The surface covered by this antibody Fv centred on the end of a strand and the loop that followed it, in a bacterial DUF2703 domain-containing protein. A second loop and the tip of a helix lay alongside.

Target: MRLEIVWQRLTVGGGTCERCGDTGRSVREAAAELDRQLAPRGIAVRLEEKAVAPFAVAESNRVFLNGRALEDILGAEVLMNGCPSCGELLGAATDCRALRLEGRVYEALPAEFIVRAGLAEAERILAGR

Starting Fv: VH: EVQLVESGGGLVQPGGSLRLSCAASGFTVSNDIVSWVRQAPGKGLEWVSVIDGVGSTAYADSVKGRFTISRHNSKNTLYLQMNSLRAEDTAVYYCARGGFWFDVWGQGTTVTVSS VL: DIVMTQSPSFLSASVGDRVTITCRASQGIGKILAWYQQKPGKAPKLLIYAASKLQSGVPSRFSGSGSGTEFTLTISSLQPEDFATYYCQQFDYDLGPTFGQGTKLEIK

In silico complex, binder last:
Amino acid sequence: MRLEIVWQRLTVGGGTCERCGDTGRSVREAAAELDRQLAPRGIAVRLEEKAVAPFAVAESNRVFLNGRALEDILGAEVLMNGCPSCGELLGAATDCRALRLEGRVYEALPAEFIVRAGLAEAERILAGR
Amino acid sequence: EVQLVESGGGLVQPGGSLRLSCAASGFTVSNDIVSWVRQAPGKGLEWVSVIDGVGSTAYADSVKGRFTISRHNSKNTLYLQMNSLRAEDTAVYYCARGGFWFDVWGQGTTVTVSS
Amino acid sequence: DIVMTQSPSFLSASVGDRVTITCRASQGIGKILAWYQQKPGKAPKLLIYAASKLQSGVPSRFSGSGSGTEFTLTISSLQPEDFATYYCQQFDYDLGPTFGQGTKLEIK
């Protein structure tokens, strides 16, 4: 049984914008924590980091767990707001994704939300649903 | 070491078809941004097509509808299917990695479209 | 389309010279500009990205500057291996990248 985490982000010369970089640290932390909790339960955790090209910047900074969007797993609302760091990379005013969850807006995803989504997906797998 | 190696070039008649391959090593094609860029004899560089890590594709207007970029993930290989070839498609075709700028290039493969 | 115009198209210089190549964009592109070196029969090699950042492994005699519509590549002391054709390149979201027509740098 496997939990596949995909983090996709705008990629420029092997790096990304500041907002995406903060999410990337969270994703790596969350993957390690999920592996620690789920390996004893027979679930292997895999993390793939995928590059998004500039023409598809609206798809930047998304997280999927076994193909399900993190926002759908958690019931979060997707917002678009001003994103200076991607604007600098792209040479144009740019809006980036943010999530509203539990009344707060997060421009970079905290590791705790990614762990929460991963545990929810793991329970789905174990239940056979 | 990161490398890209193109193959599949050759001589083809106008209206014909050809498929180019680009074998990658040192990185995973399905997780990165890879493009085809061509150079006609004695001319400058022209971008042709791109595919990114999530499968999004784009094409130059000059090839749109005739060329298709794709990849085979287990072979770590990028493809360019070229249909309805024209004399102006004659060029050296490079595969290249990068989102805004191309930090890795292959050696190129030559396509000649001539009757 | 964003047209990239290089100046000069041909440049003749001696080893040890300071060389400057100019690239002009038909509209503002911020700092989304790269410079490439290409030798006959070889693939291009990335020199400068983001207008002014030196690619890993490229000698420090190469430098780039500019933003908006005007950009320069400078070679501070020309070496024998620097005789090549140089291209600038911008990136547009909708149209993809476009390259300048090239500047051929020859031995005087």
């Amino acid at each position: 049984m496997r939990l596949e985490i995909v983090w996709q982000r705008l990629t420029v010369g092997g790096g990304t914008c500041e907002r995406c970089g903060d999410t990337g640290r969270s994703v790596r932390e969350a993957a390690a924590e999920l592996d620690r909790q789920l390996a004893p339960r027979g679930i292997a955790v895999r993390l793939e980091e995928k590059a998004v090209a500039p023409f598809a910047v609206a798809e930047s900074n998304r997280v999927f767990l076994n193909g399900r969007a993190l926002e759908d797993i958690l019931g979060a609302e997707v917002l678009m707001n001003g994103c200076p760091s991607c604007g600098e990379l792209l040479g144009a005013a740019t809006d980036c994704r943010a999530l509203r969850l539990e009344g707060r807006v997060y421009e970079a995803l905290p590791a705790e939300f990614i762990v929460r989504a991963g545990l929810a997906e793991a329970e789905r797998i174990l239940a056979g649903r | 070491e990161v490398q890209l190696v193109e193959s599949g070039g050759g001589l083809v008649q106008p209206g014909g078809s050809l498929r180019l391959s680009c074998a990658a090593s040192g990185f995973t094609v399905s997780n990165d941004i890879v493009s085809w860029v061509r150079q006609a004899p004695g001319k400058g560089l022209e971008w042709v097509s791109v595919i990114d890590g999530v499968g999004s594709t784009a094409y130059a207007d000059s090839v749109k509808g005739r060329f298709t970029i794709s990849r085979h993930n287990s072979k770590n290989t990028l493809y360019l299917q070229m249909n309805s070839l024209r004399a102006e498609d004659t060029a050296v075709y490079y595969c290249a990695r990068g989102g805004f700028w191309f930090d890795v290039w292959g050696q190129g493969t030559t396509v000649t479209v001539s009757s | 389309d964003i047209v990239m115009t290089q100046s000069p198209s041909f440049l003749s210089a001696s080893v040890g010279d300071r060389v400057t190549i100019t690239c002009r964009a038909s509209q503002g592109i911020g700092k989304i500009l790269a410079w490439y070196q290409q030798k006959p029969g070889k693939a291009p090699k990335l020199l400068i990205y983001a207008a002014s950042k030196l690619q890993s492994g490229v000698p420090s005699r190469f430098s780039g500057s500019g933003s908006g519509t005007e950009f320069t590549l400078t070679i501070s002391s020309l070496q024998p291996e620097d005789f090549a054709t140089y291209y600038c390149q911008q990136f547009d979201y909708d149209l993809g990248p476009t390259f300048g027509q090239g500047t051929k740098l020859e031995i005087k």

Residues are numbered sequentially along each chain, not by an antibody scheme, and those marked neither heavy nor light belong to the target. Initially, heavy CDR1 and CDR2 followed E48 to F55, while heavy CDR3 and the light chain shared V12, P54 and L90. Each variant was built on and compared with the best design so far, the template. All structures and binding effects were model predictions, and experiments might show otherwise.

Heavy D32→Q with heavy S56→P was predicted to be highly unfavorable. Heavy D32 had only grazed A51, whereas heavy S56 had rested against F55. The variant could not be placed reliably on the target, so no new contacts could be read. Proline may have strained CDR2.

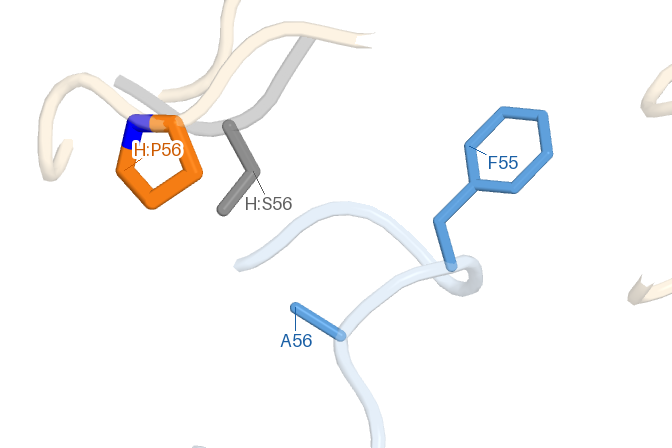
Heavy S56→P near target F55 and A56, with the old side chain gray, the new one orange and target residues blue. Throughout, dashed lines are the polar contacts of just the one model drawn; the description keeps to bonds found in a majority of the models.

For heavy G53→L with light Y93→F, expected binding was far weaker than the template's. Heavy G53 had made a backbone-to-backbone hydrogen bond with A51, and light Y93 had lain against P54 and L90. No dependable complex emerged. Main chains that close may have left no room for leucine.

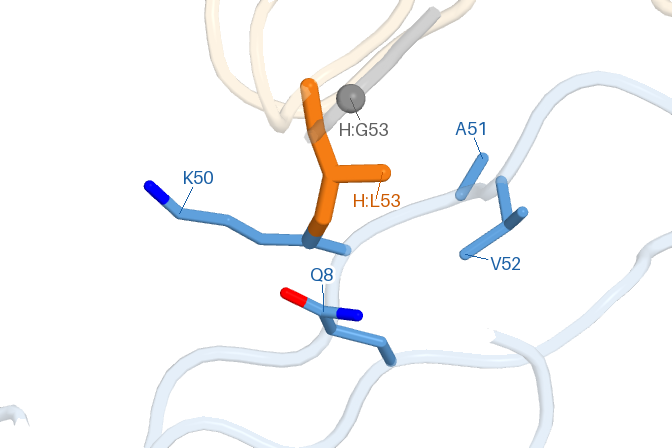
Heavy G53→L near target Q8, K50, A51 and V52.

Heavy D32→N with heavy D52→Y made a much worse predicted binder, whose position remained uncertain. Heavy D52 had touched V52 and A53 and hydrogen-bonded to the A53 backbone. An aromatic ring would hardly reproduce that short polar link, although the effect of losing the heavy D32 charge could not be separated.

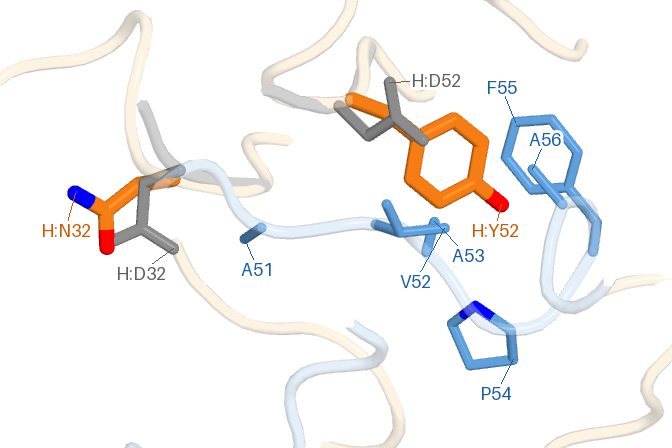
Heavy D52→Y and D32→N, laid onto the earlier pose, near target A51 to A56.

Heavy S30→R with heavy D52→V greatly destabilized the modelled complex, leaving no trustworthy arrangement. Heavy S30 had formed a hydrogen bond involving backbone with K50, a lysine that arginine might repel. Valine, though close to aspartate in size, had no side-chain oxygen to offer A53.

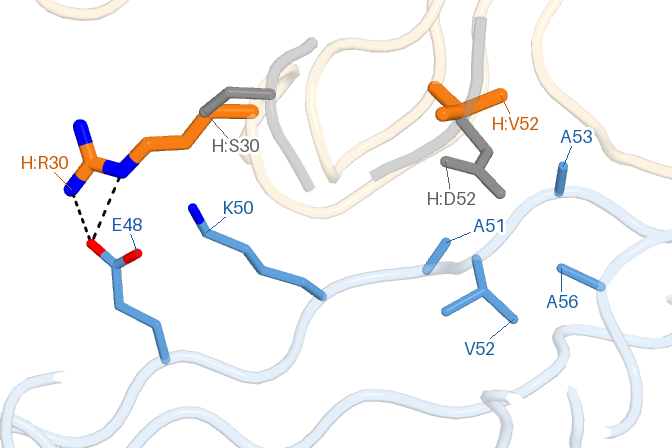
Heavy D52→V and S30→R near target E48, K50, A51 and A53.

With heavy F100→Y and light I32→K, predicted affinity was higher, and this variant became the template. Tyrosine kept the ring's contacts with V12, P54 and L90 while adding a hydroxyl. Lysine merely brushed L90 and G91, where isoleucine had packed against L90. These contacts did not explain the gain or assign it to either mutation.

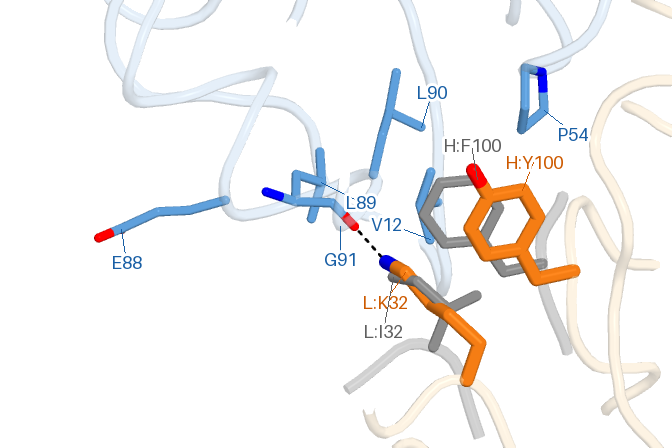
Heavy F100→Y and light I32→K near target V12, P54, L90 and G91.

By the model's reckoning, heavy G53→D with heavy S56→W gave a far weaker binder. It found no convincing fit. Both mutations enlarged small residues lying directly against the target, at A51 and F55 respectively, so crowding was plausible at either site.

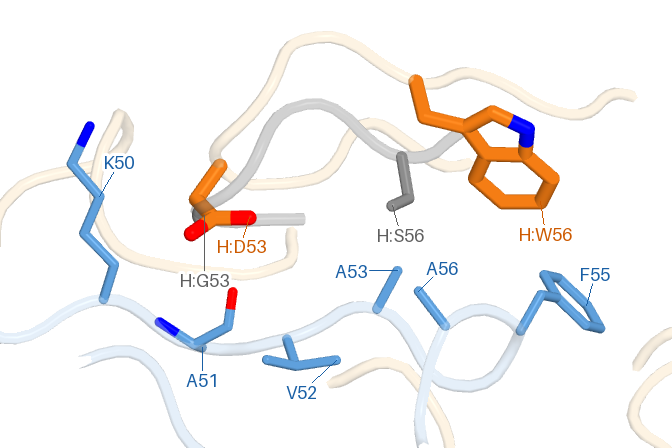
Heavy G53→D and S56→W near target K50, A51, V52 and F55.

Heavy S30→T with heavy D52→R was computed to be very unfavorable, and the binding mode was unresolved. Threonine was a modest change beside K50, but arginine replaced the hydrogen-bond acceptor facing A53 with a long, positive donor. Together with the tyrosine and valine variants, this suggested that the backbone there favored aspartate.

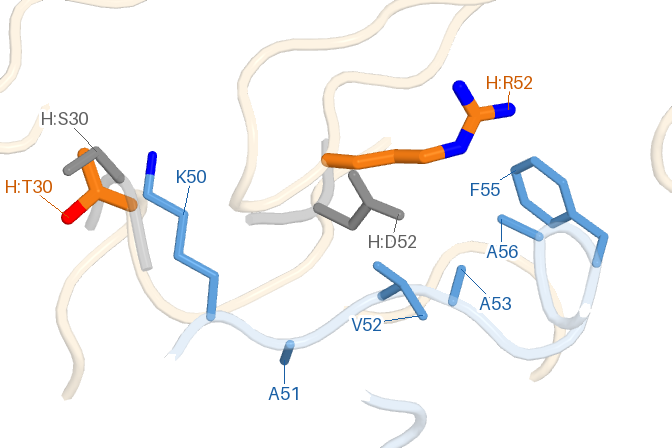
Heavy D52→R and S30→T near target K50, A51, V52 and A53.

For heavy V54→H with heavy Y100→I, binding was expected to fall below the template's. Histidine hydrogen-bonded to Q8 and reached E59, but gave up valine's packing against K50 and V52. Isoleucine retained V12 and P54 but lost L90. The new polar contact apparently did not repay the lost packing.

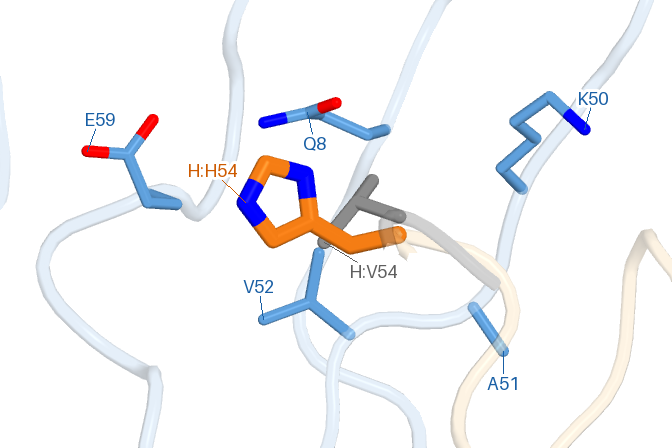
Heavy V54→H near target Q8, K50, V52 and E59.

Heavy D32→L with light Y93→L yielded a poorer predicted binder. Heavy L32 still only grazed A51. Light L93 kept P54 but lost tyrosine's packing against L90 and its hydrogen bond to that residue's backbone. Heavy CDR1 also changed partners: heavy S30 and N31 released K50 and bonded to E48 and R9, respectively.

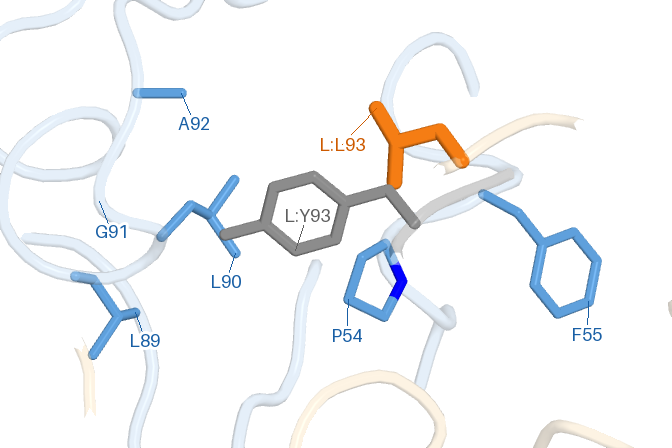
Light Y93→L near target P54, F55 and L90.

Light K31→R with light Y93→L stabilized the modelled complex, and both were carried forward. Light K31 had lacked a steady contact, whereas arginine formed a salt bridge with E88 and met G91 through packing and a backbone hydrogen bond. Leucine again gave up L90, but now packed against P54 and V57 and paired its backbone with that of F55. Heavy Y100 gained hydrogen bonds to the V52 and A53 backbone, while heavy V50 lost F55. The value of light L93 thus seemed to depend on its accompanying mutation.

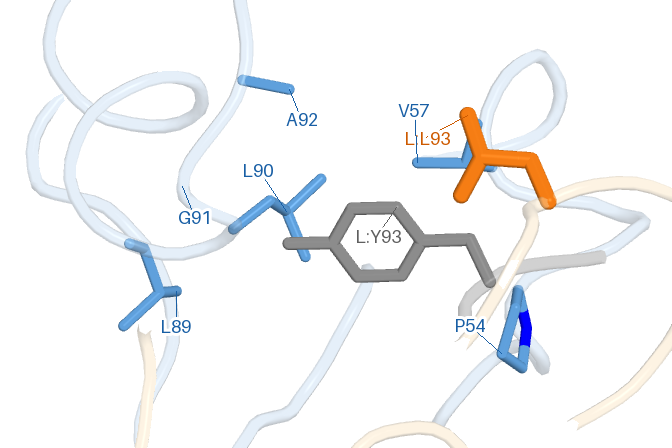
Light Y93→L near target P54, V57 and L90.

With heavy I33→E and heavy T57→A, computed affinity was much lower, and no reliable placement was found. Heavy I33 had covered A51, V52 and A53, while heavy T57 had scarcely reached F55. Glutamate may have been too long to settle its carboxylate against this stretch.

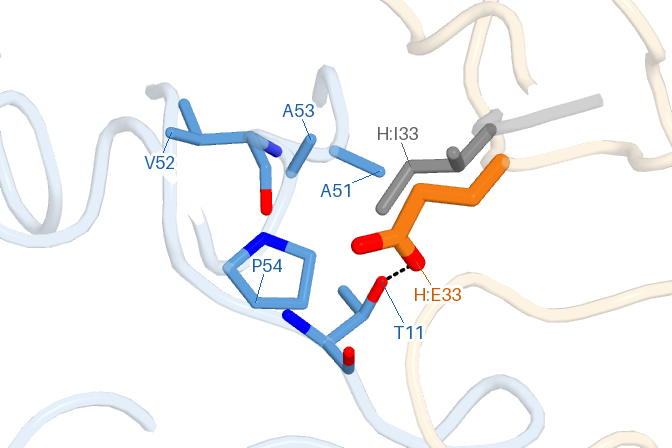
Heavy I33→E near target T11, A51, V52 and A53.

The model judged heavy D32→Y with heavy G53→Q a far weaker binder and could not dock it with confidence. Heavy G53 had hydrogen-bonded through backbone to both K50 and A51, and glutamine probably obstructed that approach. Heavy D32, despite its marginal contact, may have helped shape CDR1.

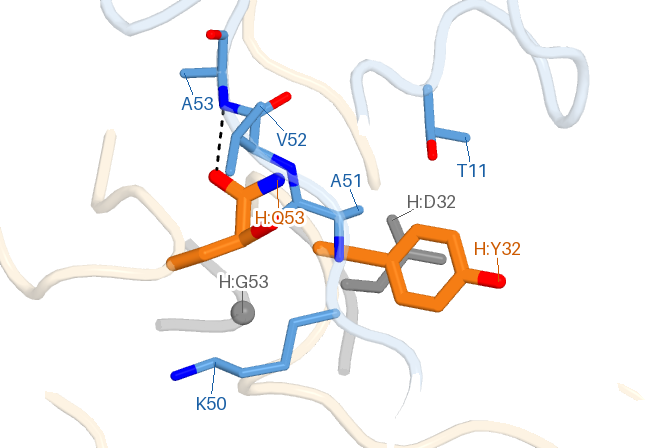
Heavy G53→Q and D32→Y near target T11, K50, A51 and V52.

Heavy G53→T with light R31→A was strongly unfavorable in prediction, with no well-defined complex. Alanine removed the charge that had paired with E88. At heavy 53, nonpolar, acidic and neutral polar replacements had now all accompanied large losses, pointing to space rather than polarity as the constraint.

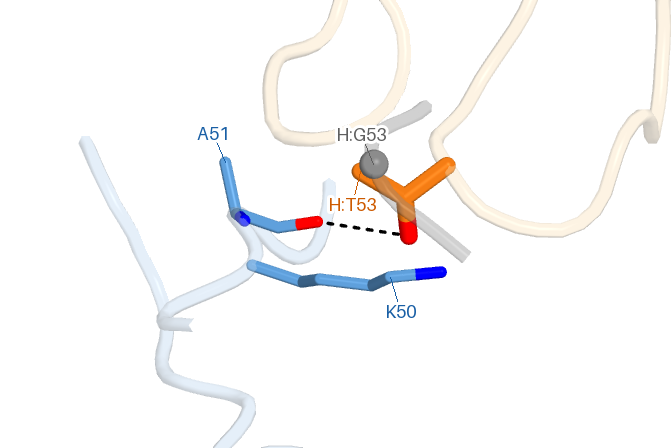
Heavy G53→T near target K50 and A51.

For heavy N31→I with heavy G99→A, expected binding was much weaker. Isoleucine kept the backbone bond to A51 but exchanged hydrogen bonds with E48 and K50 for packing, a poor chemical match to charged residues. Alanine skimmed A53 as well as P54. Heavy V50 regained F55, but neighbouring heavy Y100 lost V12 and its bond to V52, suggesting that CDR3 had shifted.

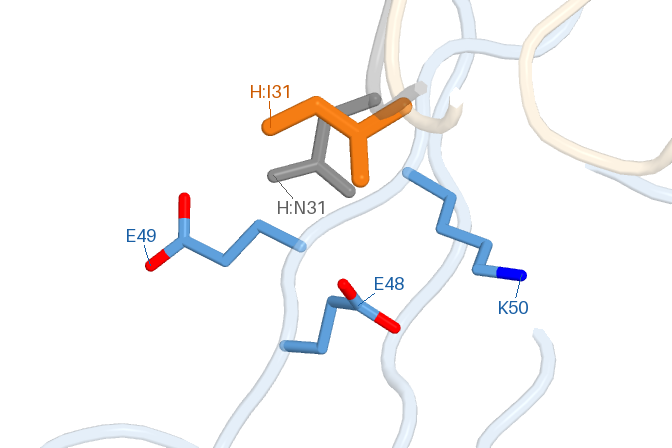
Heavy N31→I near target E48, E49 and K50.

Heavy I33→D with light G30→D produced a better predicted binder and a new template. Heavy D33 gave up packing against A51 and V52, kept A53 and hydrogen-bonded to its backbone. Light D30 packed against A92, where glycine had only brushed G91. Heavy N31 turned from K50 and A51 to R9 and T11, and heavy S30 took over the A51 backbone bond. Aspartate's shorter reach may explain the contrast with glutamate, although the partner mutations also differed.

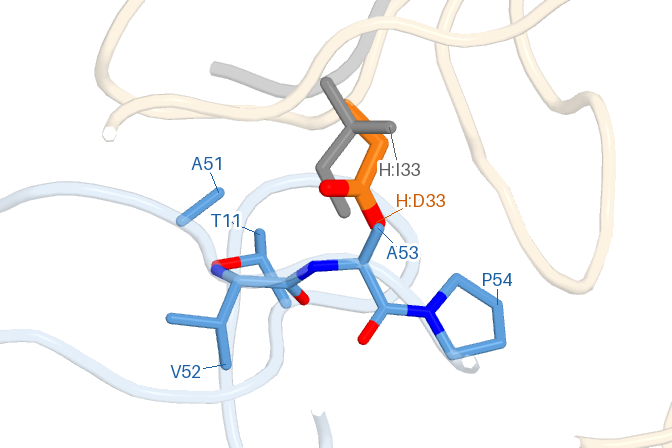
Heavy I33→D near target T11, A51, V52 and A53.

Heavy T57→G with heavy G99→Q sharply destabilized the predicted complex. Heavy position 57 stayed peripheral. Glutamine packed against F55 and bonded to its backbone, where glycine had hardly touched P54. However, the bonds from heavy D33 to A53 and heavy S30 to A51 disappeared, suggesting that the added bulk displaced the strand-side contacts.

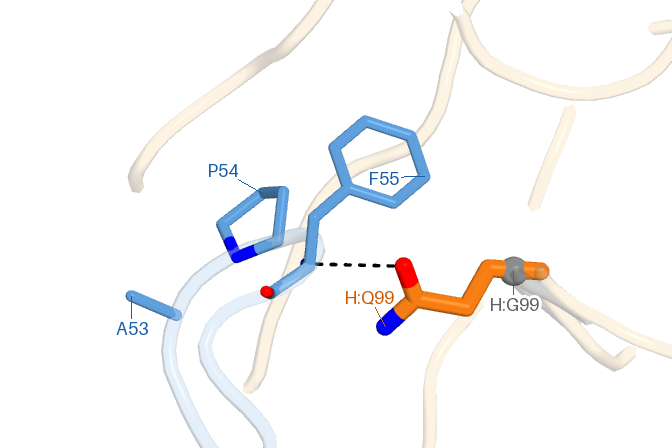
Heavy G99→Q near target A53, P54 and F55.

With heavy S30→D and heavy G99→W, modelled affinity was far lower. Heavy D30 kept serine's backbone bond to A51 but brought a negative charge close to E48. Tryptophan packed against P54 and F55, yet heavy D33 again lost its A53 bond, and heavy A58 lost F55. Repulsion and displacement may both have contributed.

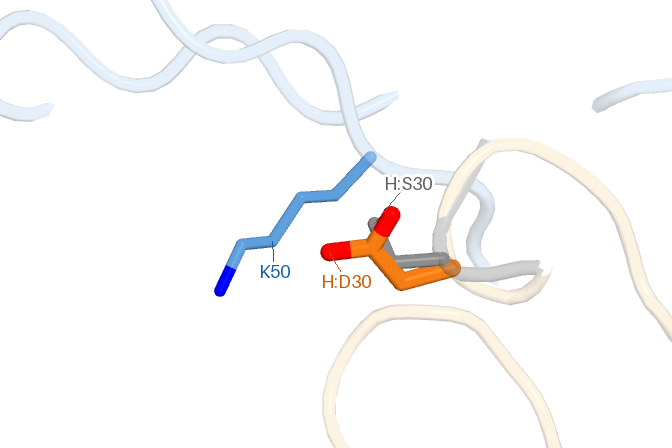
Heavy S30→D near target K50.

The best design carried heavy I33→D and F100→Y with light G30→D, K31→R, I32→K and Y93→L. It was predicted to bind far better than the starting Fv, with a confidently modelled interface. In that complex, light K53 supplied the salt bridge to E88, while light R31 remained against G91.

Final Fv: VH: EVQLVESGGGLVQPGGSLRLSCAASGFTVSNDDVSWVRQAPGKGLEWVSVIDGVGSTAYADSVKGRFTISRHNSKNTLYLQMNSLRAEDTAVYYCARGGYWFDVWGQGTTVTVSS VL: DIVMTQSPSFLSASVGDRVTITCRASQGIDRKLAWYQQKPGKAPKLLIYAASKLQSGVPSRFSGSGSGTEFTLTISSLQPEDFATYYCQQFDLDLGPTFGQGTKLEIK

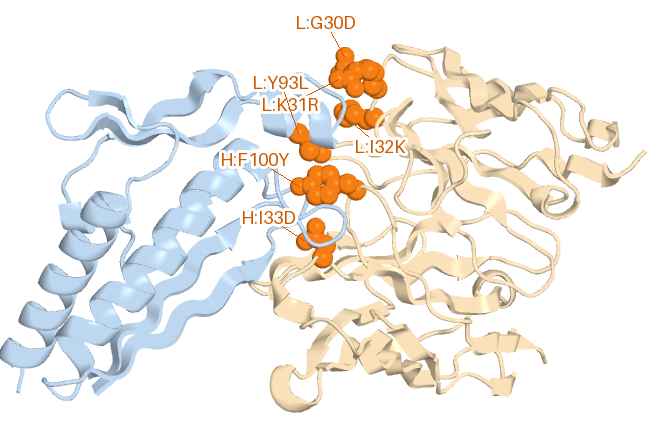
The final complex, with the target pale blue, the binder pale orange and side chains that differ from the start as orange spheres.

The predictions favored a binder that closely followed the target's backbone from A51 to F55. That meant short aspartates at heavy 33 and 52 for A53, glycine at heavy 53 against A51, and glycine at heavy 99 beside P54. Small residues at heavy 56 and 58 accommodated F55, and polar heavy S30 and N31 suited the strand side. Nonpolar patches took heavy V54 at Q8 and K50, an aromatic heavy Y100 across V12, P54 and L90, heavy W101 at V12, and light L93 at P54 and V57. Around the helix tip, the favored light chain offered R31 to G91, D30 and K32 to A92, F91 to L90, and a positive charge to E88.

Because mutations came in pairs, these individual preferences remained inferences. The predictions argued against enlarging heavy G53, G99 or S56, replacing heavy D52 or D32, lengthening heavy D33 to glutamate, and placing an acid beside E48. New contacts were no advantage in variants that lost the hydrogen bond from heavy D33 to the target's backbone.